The target is the Halobacterial output domain-containing protein from Methylobacterium.

Target sequence: MSYTVEITIAEPASTDEEVETRMYQLPDPYETVASASEAAAVHIASLNLKPAAVIYSVFDREGFTVASSVEELAEAG

Starting binder sequence: SNALDAAEFLVLTHLFQKYMKVKSKKGRRIRRLFRRKRRENTMLYITLKKGRVTVSLEGSPEVVDLSLEEFIEIVEEAVRIAAEEAN

All structures and binding effects here are computed predictions that await experimental testing.

## Step 1: K37W

Lys37, in the binder's second helix, forms a salt bridge with target Glu6 and rests against target Met23. The K37W variant, modelled in complex with the target, is seemingly a weaker binder than the starting design, so lysine stays. Tryptophan touches target Glu6, Met23 and Tyr24 and makes new hydrogen bonds, but the salt bridge goes, and binder Lys18 and Arg38 lose some packing. The bulky ring may unsettle the surrounding interface.

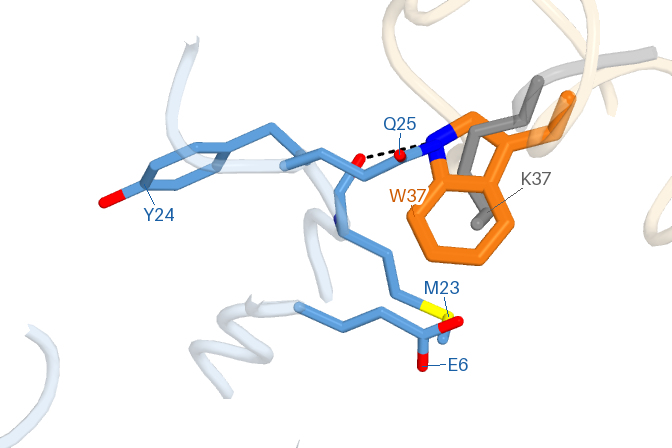
K37W beside target Glu6, Met23, Tyr24 and Gln25, with the old side chain gray, the new one orange and target residues blue. Only one of the repeated predictions is pictured each time, with dashes for its possible hydrogen bonds; only those that persist from model to model count as bonds in the text.

## Step 2: D5N and R38A

Binder Asp5 only grazes target Val19, whereas Arg38, in the second helix, pairs with target Glu6, lies against Gln25 and Phe59, and hydrogen-bonds to the Gly63 backbone. The short version for D5N with R38A: worse predicted binding, and neither is kept. Asn5 sits much as aspartate did, while Ala38 scarcely reaches target Gln25, making the loss of the long side chain the likelier cause.

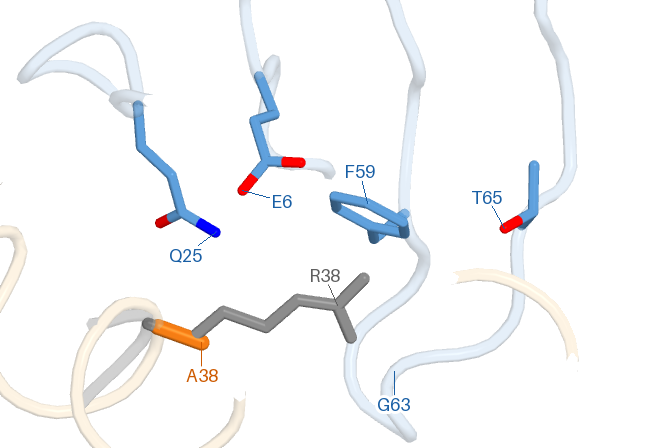
R38A with target Glu6, Gln25, Phe59 and Gly63.

## Step 3: A7S and T47R

Binder Ala7, in the first helix, brushes target Ala52, and Thr47, in the first strand, brushes target Val19 and Glu20. Compared with the best design so far, A7S with T47R is predicted to preserve affinity, and the pair is not adopted. Arg47 gains a salt bridge to target Glu20, which perhaps only repays the cost of drawing both charges away from water.

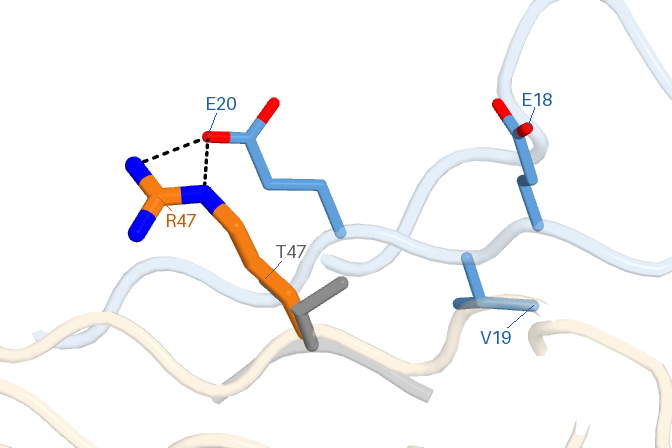
T47R with target Glu18, Val19 and Glu20.

## Step 4: Q17S, K37M and Y45S

Binder Gln17, in the first helix, hydrogen-bonds to target Ser57 and touches Met23. Lys37 pairs with target Glu6, and Tyr45, in the first strand, leans on target Arg22. Predicted binding under Q17S, K37M and Y45S is about the same, so the starting design stands.

Met37 gives up the salt bridge and Ser45 makes little contact, but Ser17 acquires a hydrogen bond to target Glu6. Either the lost contacts matter little or the gain offsets them.

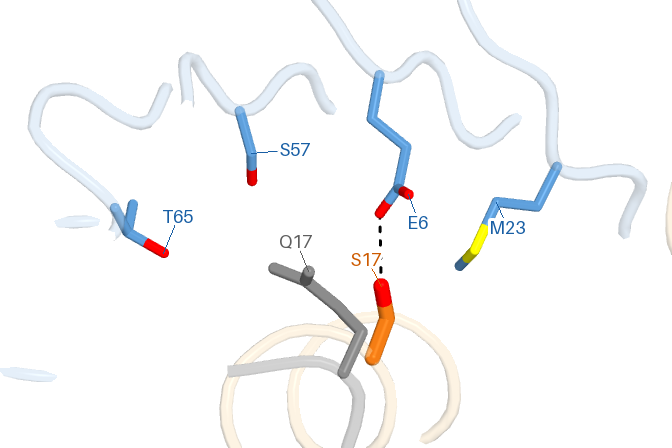
Q17S with target Glu6, Met23, Ser57 and Thr65.

## Step 5: A7F, Q17N and L44Y

Binder Ala7 lies near target Ala52, Gln17 contacts target Ser57 and Met23, and Leu44, in the first strand, meets target Met23 through both backbone and side chain. If A7F, Q17N and L44Y are introduced, binding is expected to weaken, and all three are dropped. Phe7 reaches target Ala52 and Leu73, and Tyr44 keeps leucine's contacts. Asn17 loses both of glutamine's partners, a plausible cause that this combination cannot isolate.

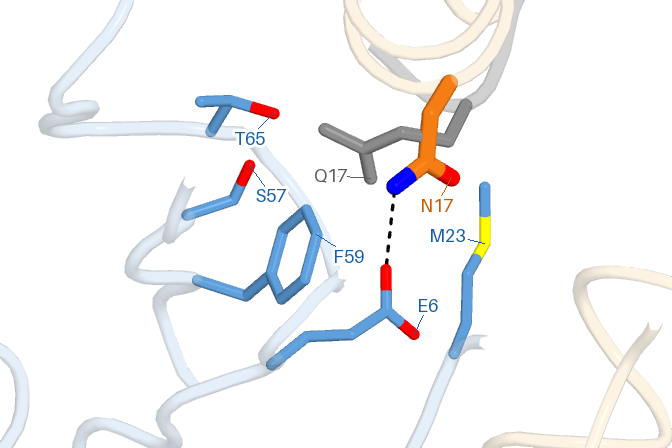
Q17N with target Glu6, Met23, Ser57 and Thr65.

## Step 6: L44F and T47H

Along the binder's first strand, Leu44 pairs with target Met23, while Thr47 hardly engages target Val19 and Glu20. The modelled variant with L44F and T47H seems no different as a binder and is set aside. His47 adds a hydrogen bond to target Glu18 without evident benefit. Phe44 retains the backbone pairing, suggesting that a ring can fit here.

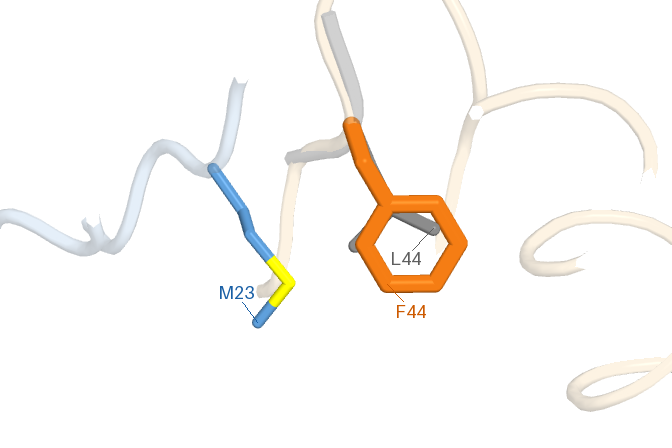
L44F with target Met23.

## Step 7: L10V, Y45P and L48V

Binder Leu10, in the first helix, nestles among target Thr8, Ala10, Ala53, Val54 and Ile55. On the strand, Tyr45 touches target Arg22 and Leu48 pairs with target Val19. In short, L10V, Y45P and L48V give far worse predicted binding and are discarded.

The variant cannot be placed reliably on the target, so any explanation rests on chemistry alone. Valine has less reach than leucine, and proline, with its constrained backbone and missing amide hydrogen, may distort the pairing strand.

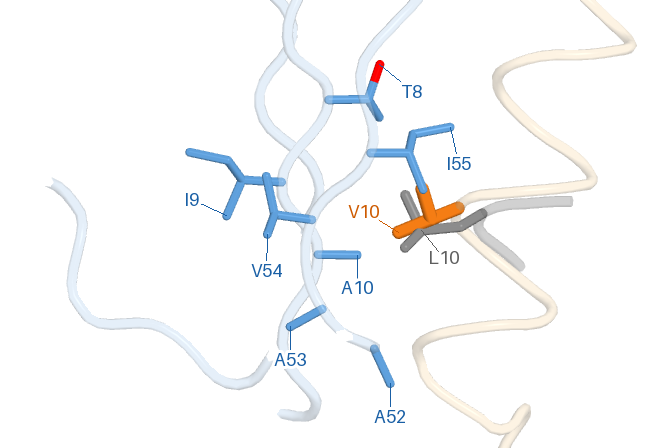
L10V with target Thr8, Ala10, Ala53, Val54 and Ile55.

## Step 8: A3S, D5S and L66V

In the binder's opening loop, Ala3 has no lasting target contact and Asp5 skims target Val19. Leu66, in the third strand, has no steady partner on the target. Together, A3S, D5S and L66V are predicted to enhance affinity, and this variant becomes the best design so far.

Ser3 now meets target Glu17, and binder Ala6 gains contact with target Pro12. Removing a negative charge near this acidic stretch of the target may also help, although no single change can be credited.

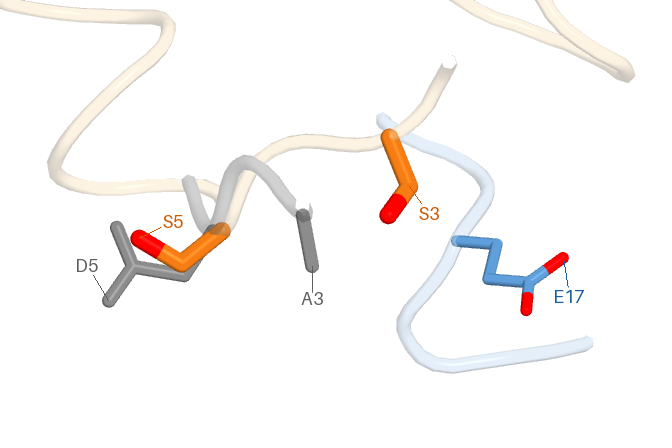
D5S and A3S with target Glu17.

## Step 9: K37A

Binder Lys37 still pairs with target Glu6 and touches Met23. Binding under K37A is predicted to be preserved, and with no gain, lysine is retained. Alanine loses both contacts, but binder Gln17 picks up a hydrogen bond to target Glu6, which may compensate. The salt bridge thus looks dispensable, and the penalty in step 1 more probably comes from tryptophan's bulk.

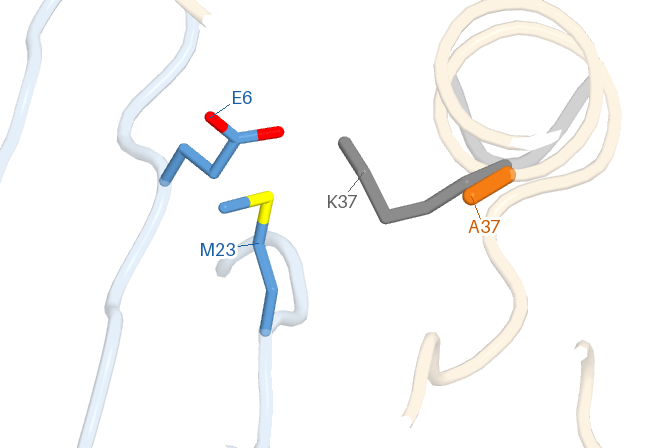
K37A with target Glu6 and Met23.

## Step 10: L10T

Binder Leu10 covers the largely nonpolar patch formed by target Thr8, Ala10 and Ala53 through Ile55. If L10T is introduced, the computed verdict is impaired binding, so leucine stays. Threonine reaches only target Ile55. Because the change is made alone, it is good evidence that the patch prefers a longer, more hydrophobic side chain.

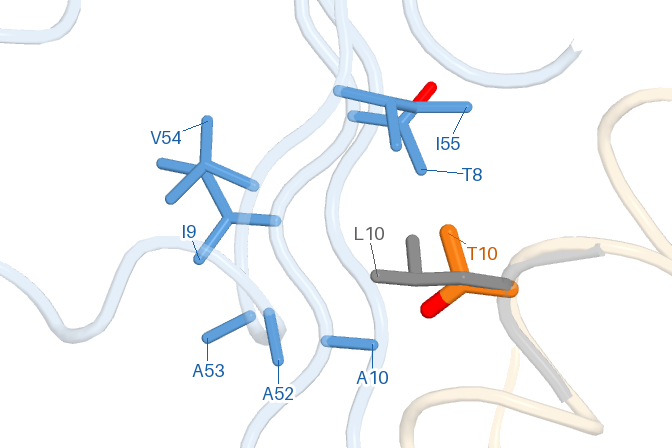
L10T with target Thr8, Ala10, Ala53, Val54 and Ile55.

## Step 11: L4A and K18G

Binder Leu4 lightly touches target Asp16 and Val19, while Lys18, in the first helix, lies against target Thr65 and forms a salt bridge with Glu71. Modelled with the target, the variant carrying L4A and K18G appears to bind more weakly and is not kept. Neither new residue holds a target contact. The lost charge pair and glycine's tendency to loosen helices are both possible causes.

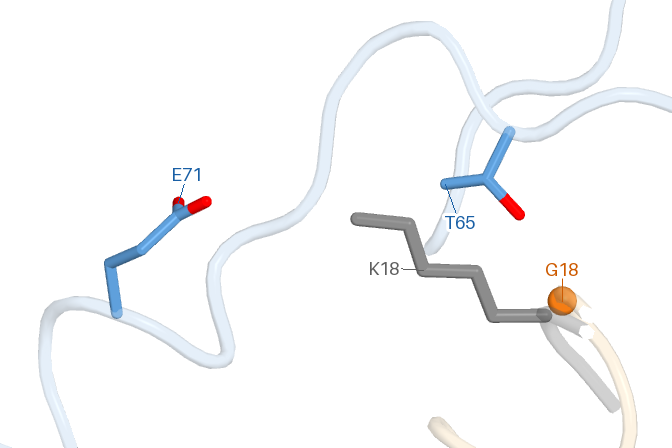
K18G with target Thr65 and Glu71.

## Step 12: H14D, F34H and L44F

Binder His14, in the first helix, sits against target Ile55 and Val70. Phe34, in the second helix, covers target Met23, whose backbone pairs with binder Leu44. The short version for H14D, F34H and L44F: much worse predicted binding, and none is retained.

Asp14 keeps the packing and hydrogen-bonds to target Ser57, but puts a negative charge against nonpolar residues of an acidic target. His34 loses contact with target Met23. Since L44F is tolerated in step 6, suspicion falls on the other two changes.

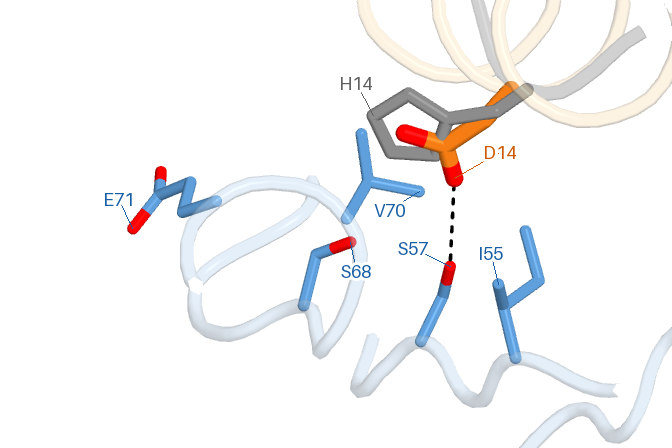
H14D with target Ile55, Ser57, Val70 and Glu71.

## Step 13: L10Y and K18F

Binder Leu10 occupies the nonpolar patch, and Lys18 engages target Thr65 and Glu71. Compared with the best design so far, L10Y with K18F is predicted to reduce affinity sharply, and both are rejected. Tyr10 touches only target Thr8 and Ile55, Phe18 cannot form the salt bridge, and binder Ala6, His14 and Gln17 also lose contacts. The larger rings may displace the first helix.

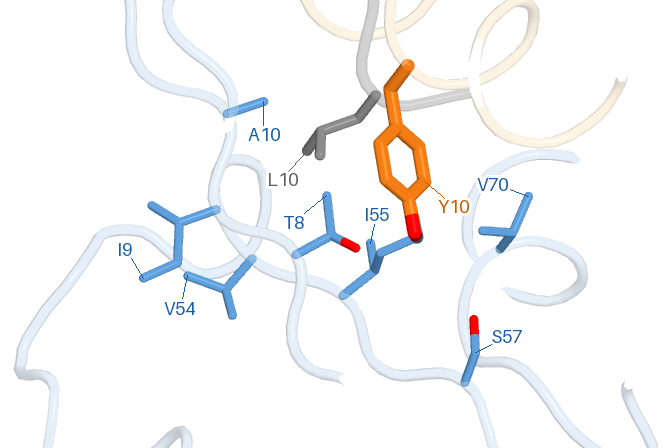
L10Y with target Thr8, Ala10, Val54 and Ile55.

## Step 14: R38L

Binder Arg38 lies across target Gln25 and Phe59, with hydrogen bonds to Gln25 and the Gly63 backbone. Computed binding under R38L is essentially unchanged, and arginine remains. Leucine forfeits the hydrogen bonds but still contacts target Phe59, which the alanine of step 2 does not. Nonpolar reach may therefore matter more here than charge.

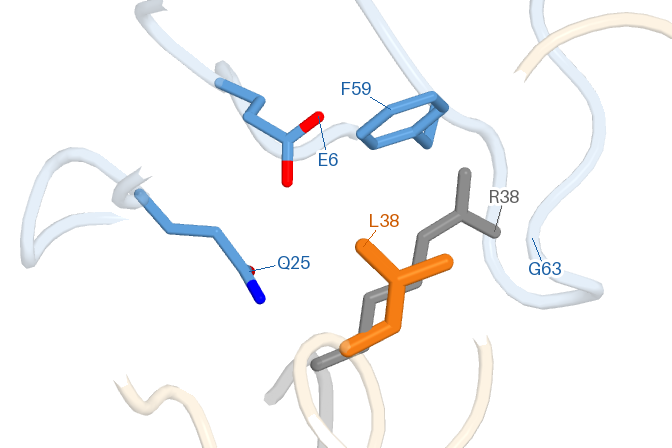
R38L with target Glu6, Gln25, Phe59 and Gly63.

## Step 15: L48Q

Binder Leu48 rests on target Val19 and shares a backbone hydrogen bond with it. If L48Q is introduced, binding is expected to improve, and the change joins the best design so far. Glutamine keeps the pairing and adds a hydrogen bond to the backbone of target Glu17, probably securing this end of the strand in a way that leucine's side chain cannot. Elsewhere, binder Lys21 gains contacts with the target loop from Glu62 to Phe64.

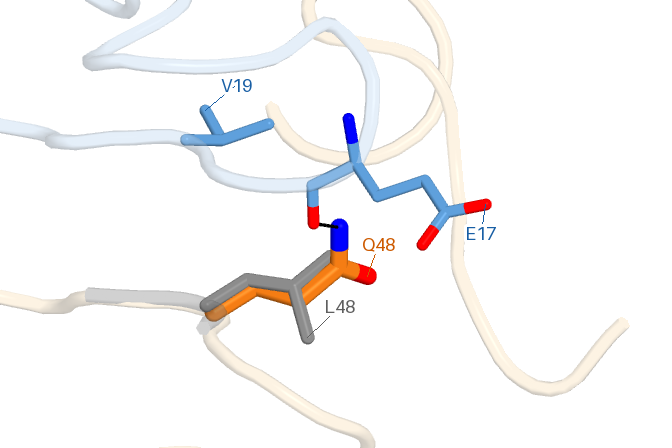
L48Q with target Glu17 and Val19.

## Step 16: L4F, R38K and L44N

Binder Leu4 grazes target Asp16 and Val19, Arg38 engages target Glu6, Gln25, Phe59 and Gly63, and Leu44 pairs with target Met23. The modelled variant with L4F, R38K and L44N seems a far weaker binder and is discarded. No dependable bound arrangement emerges, so contacts cannot explain the result. One possibility is that asparagine, a poor strand former, weakens the backbone pairing.

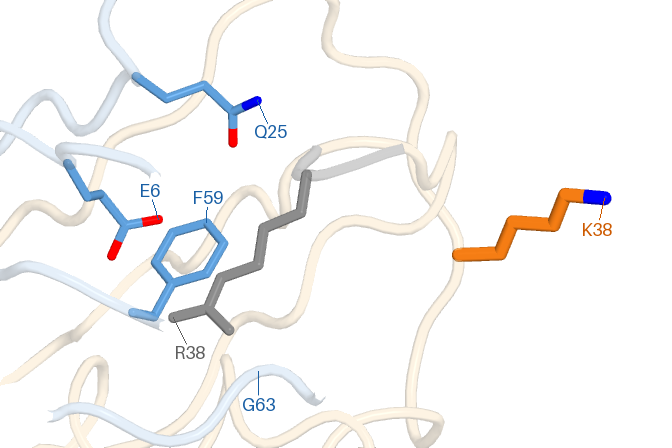
R38K, laid onto the earlier design's pose, with target Glu6, Gln25, Phe59 and Gly63.

## Step 17: L44Y and Q48F

Binder Leu44 hydrogen-bonds to the target backbone at Met23, and binder Gln48 does so at Glu17 and Val19. In brief, L44Y with Q48F gives much worse predicted binding, and neither is kept. Strand pairing survives, but Phe48 loses the bond to target Glu17, and binder Ser3 and Ala6 lose packing nearby. The ring at position 48 may crowd this corner, though Tyr44, also present in the weaker variant of step 5, could contribute.

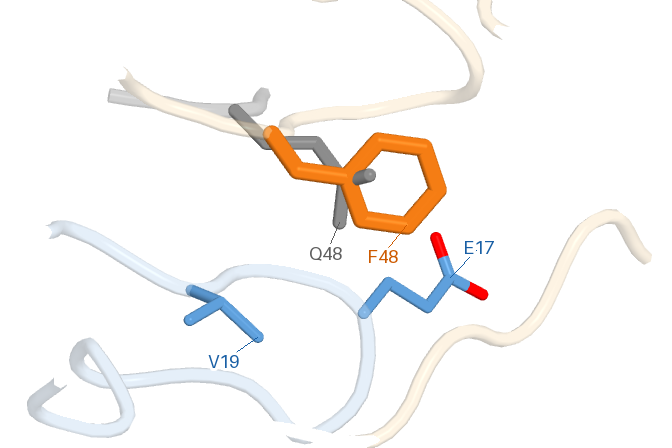
Q48F with target Glu17 and Val19.

## Step 18: A6F, I46T and K49H

Binder Ala6, in the first helix, fits against target Glu11, Pro12 and Val19. On the strand, Ile46 pairs with target Thr21 and Lys49 touches target Glu18. Against the best design so far, A6F, I46T and K49H are predicted to reduce affinity greatly, and they are dropped.

The new residues keep their partners, so local contacts explain little, but binder Ser3, Gln17 and Lys21 each lose an interaction as others form. Phe6 may shift the helix, or Thr46 may weaken the binder's own packing.

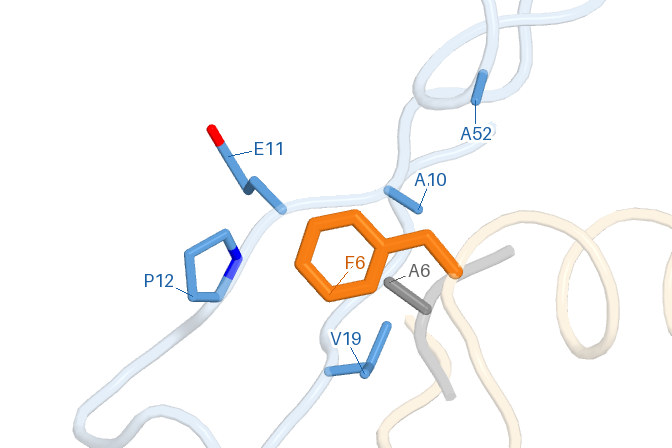
A6F with target Ala10, Glu11, Pro12 and Val19.

## Step 19: F9M and Q17S

In the binder's first helix, Phe9 touches target Val19, while Gln17 meets target Met23 and hydrogen-bonds to Ser57 and Thr65. Binding under F9M with Q17S is predicted to improve, and both are carried forward.

Met9 and Ser17 keep the packing contacts, and Ser17 hydrogen-bonds to target Glu6. Binder Leu10, Thr13 and Lys37 gain contacts with target Ile9, Thr21 and Gln25, respectively. Slimmer side chains may let the helix settle more closely, but neither change is tested alone, and Q17S also belongs to the neutral combination of step 4.

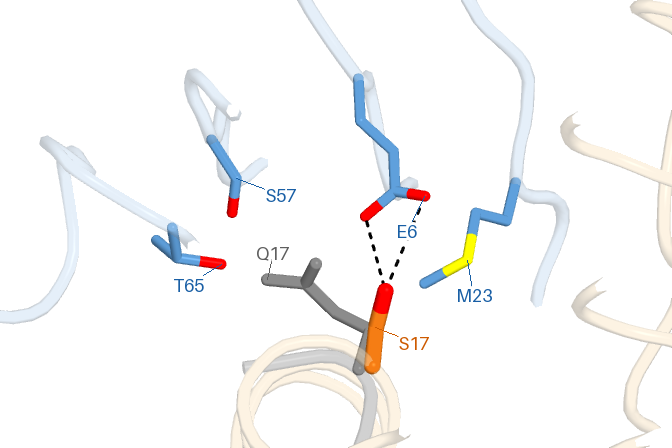
Q17S with target Glu6, Met23, Ser57 and Thr65.

## The final design

The best design overall comes from step 19. It carries A3S, D5S, F9M, Q17S, L48Q and L66V, and is predicted to bind far better than the starting design.

Final sequence: SNSLSAAEMLVLTHLFSKYMKVKSKKGRRIRRLFRRKRRENTMLYITQKKGRVTVSLEGSPEVVDVSLEEFIEIVEEAVRIAAEEAN

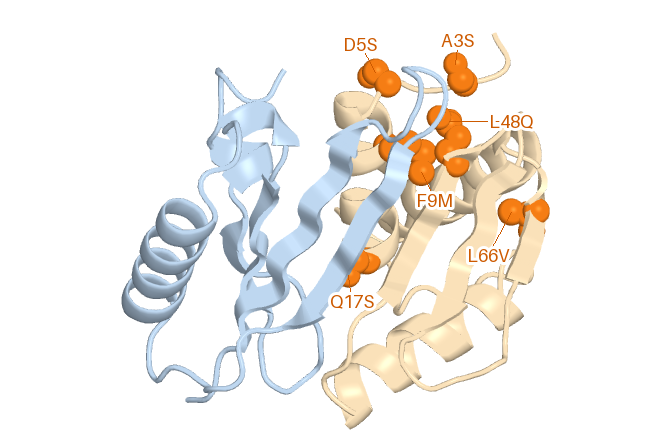
The final complex, with the target pale blue, the binder pale orange and side chains that differ from the start as orange spheres.

The predictions favor a binder that pairs a strand with the target backbone and seats a helix alongside it. Binder positions 44, 46 and 48 pair with target Met23, Thr21 and Val19, and glutamine is preferred over leucine at 48, where it also reaches the backbone of target Glu17. On the helix, leucine at 10 suits the nonpolar patch around target Ile55 better than threonine does.

Evidence from combined changes is less certain. It favors serines at binder positions 3 and 5, a small residue at 6, histidine at 14, and methionine at 9 together with serine at 17. It also supports Lys18 opposite target Glu71 and Phe34 against target Met23. Binder position 38 appears to need enough length to reach target Phe59, while position 37 accepts lysine or alanine.

The predictions disfavor tryptophan at 37 and, more tentatively, aromatic rings at 6, 10 or 48, a negative charge at 14, and poor strand formers at 44 and 45. Extra contacts at position 47 bring no evident gain, so they are a lower priority than a well-seated helix and an intact pairing strand.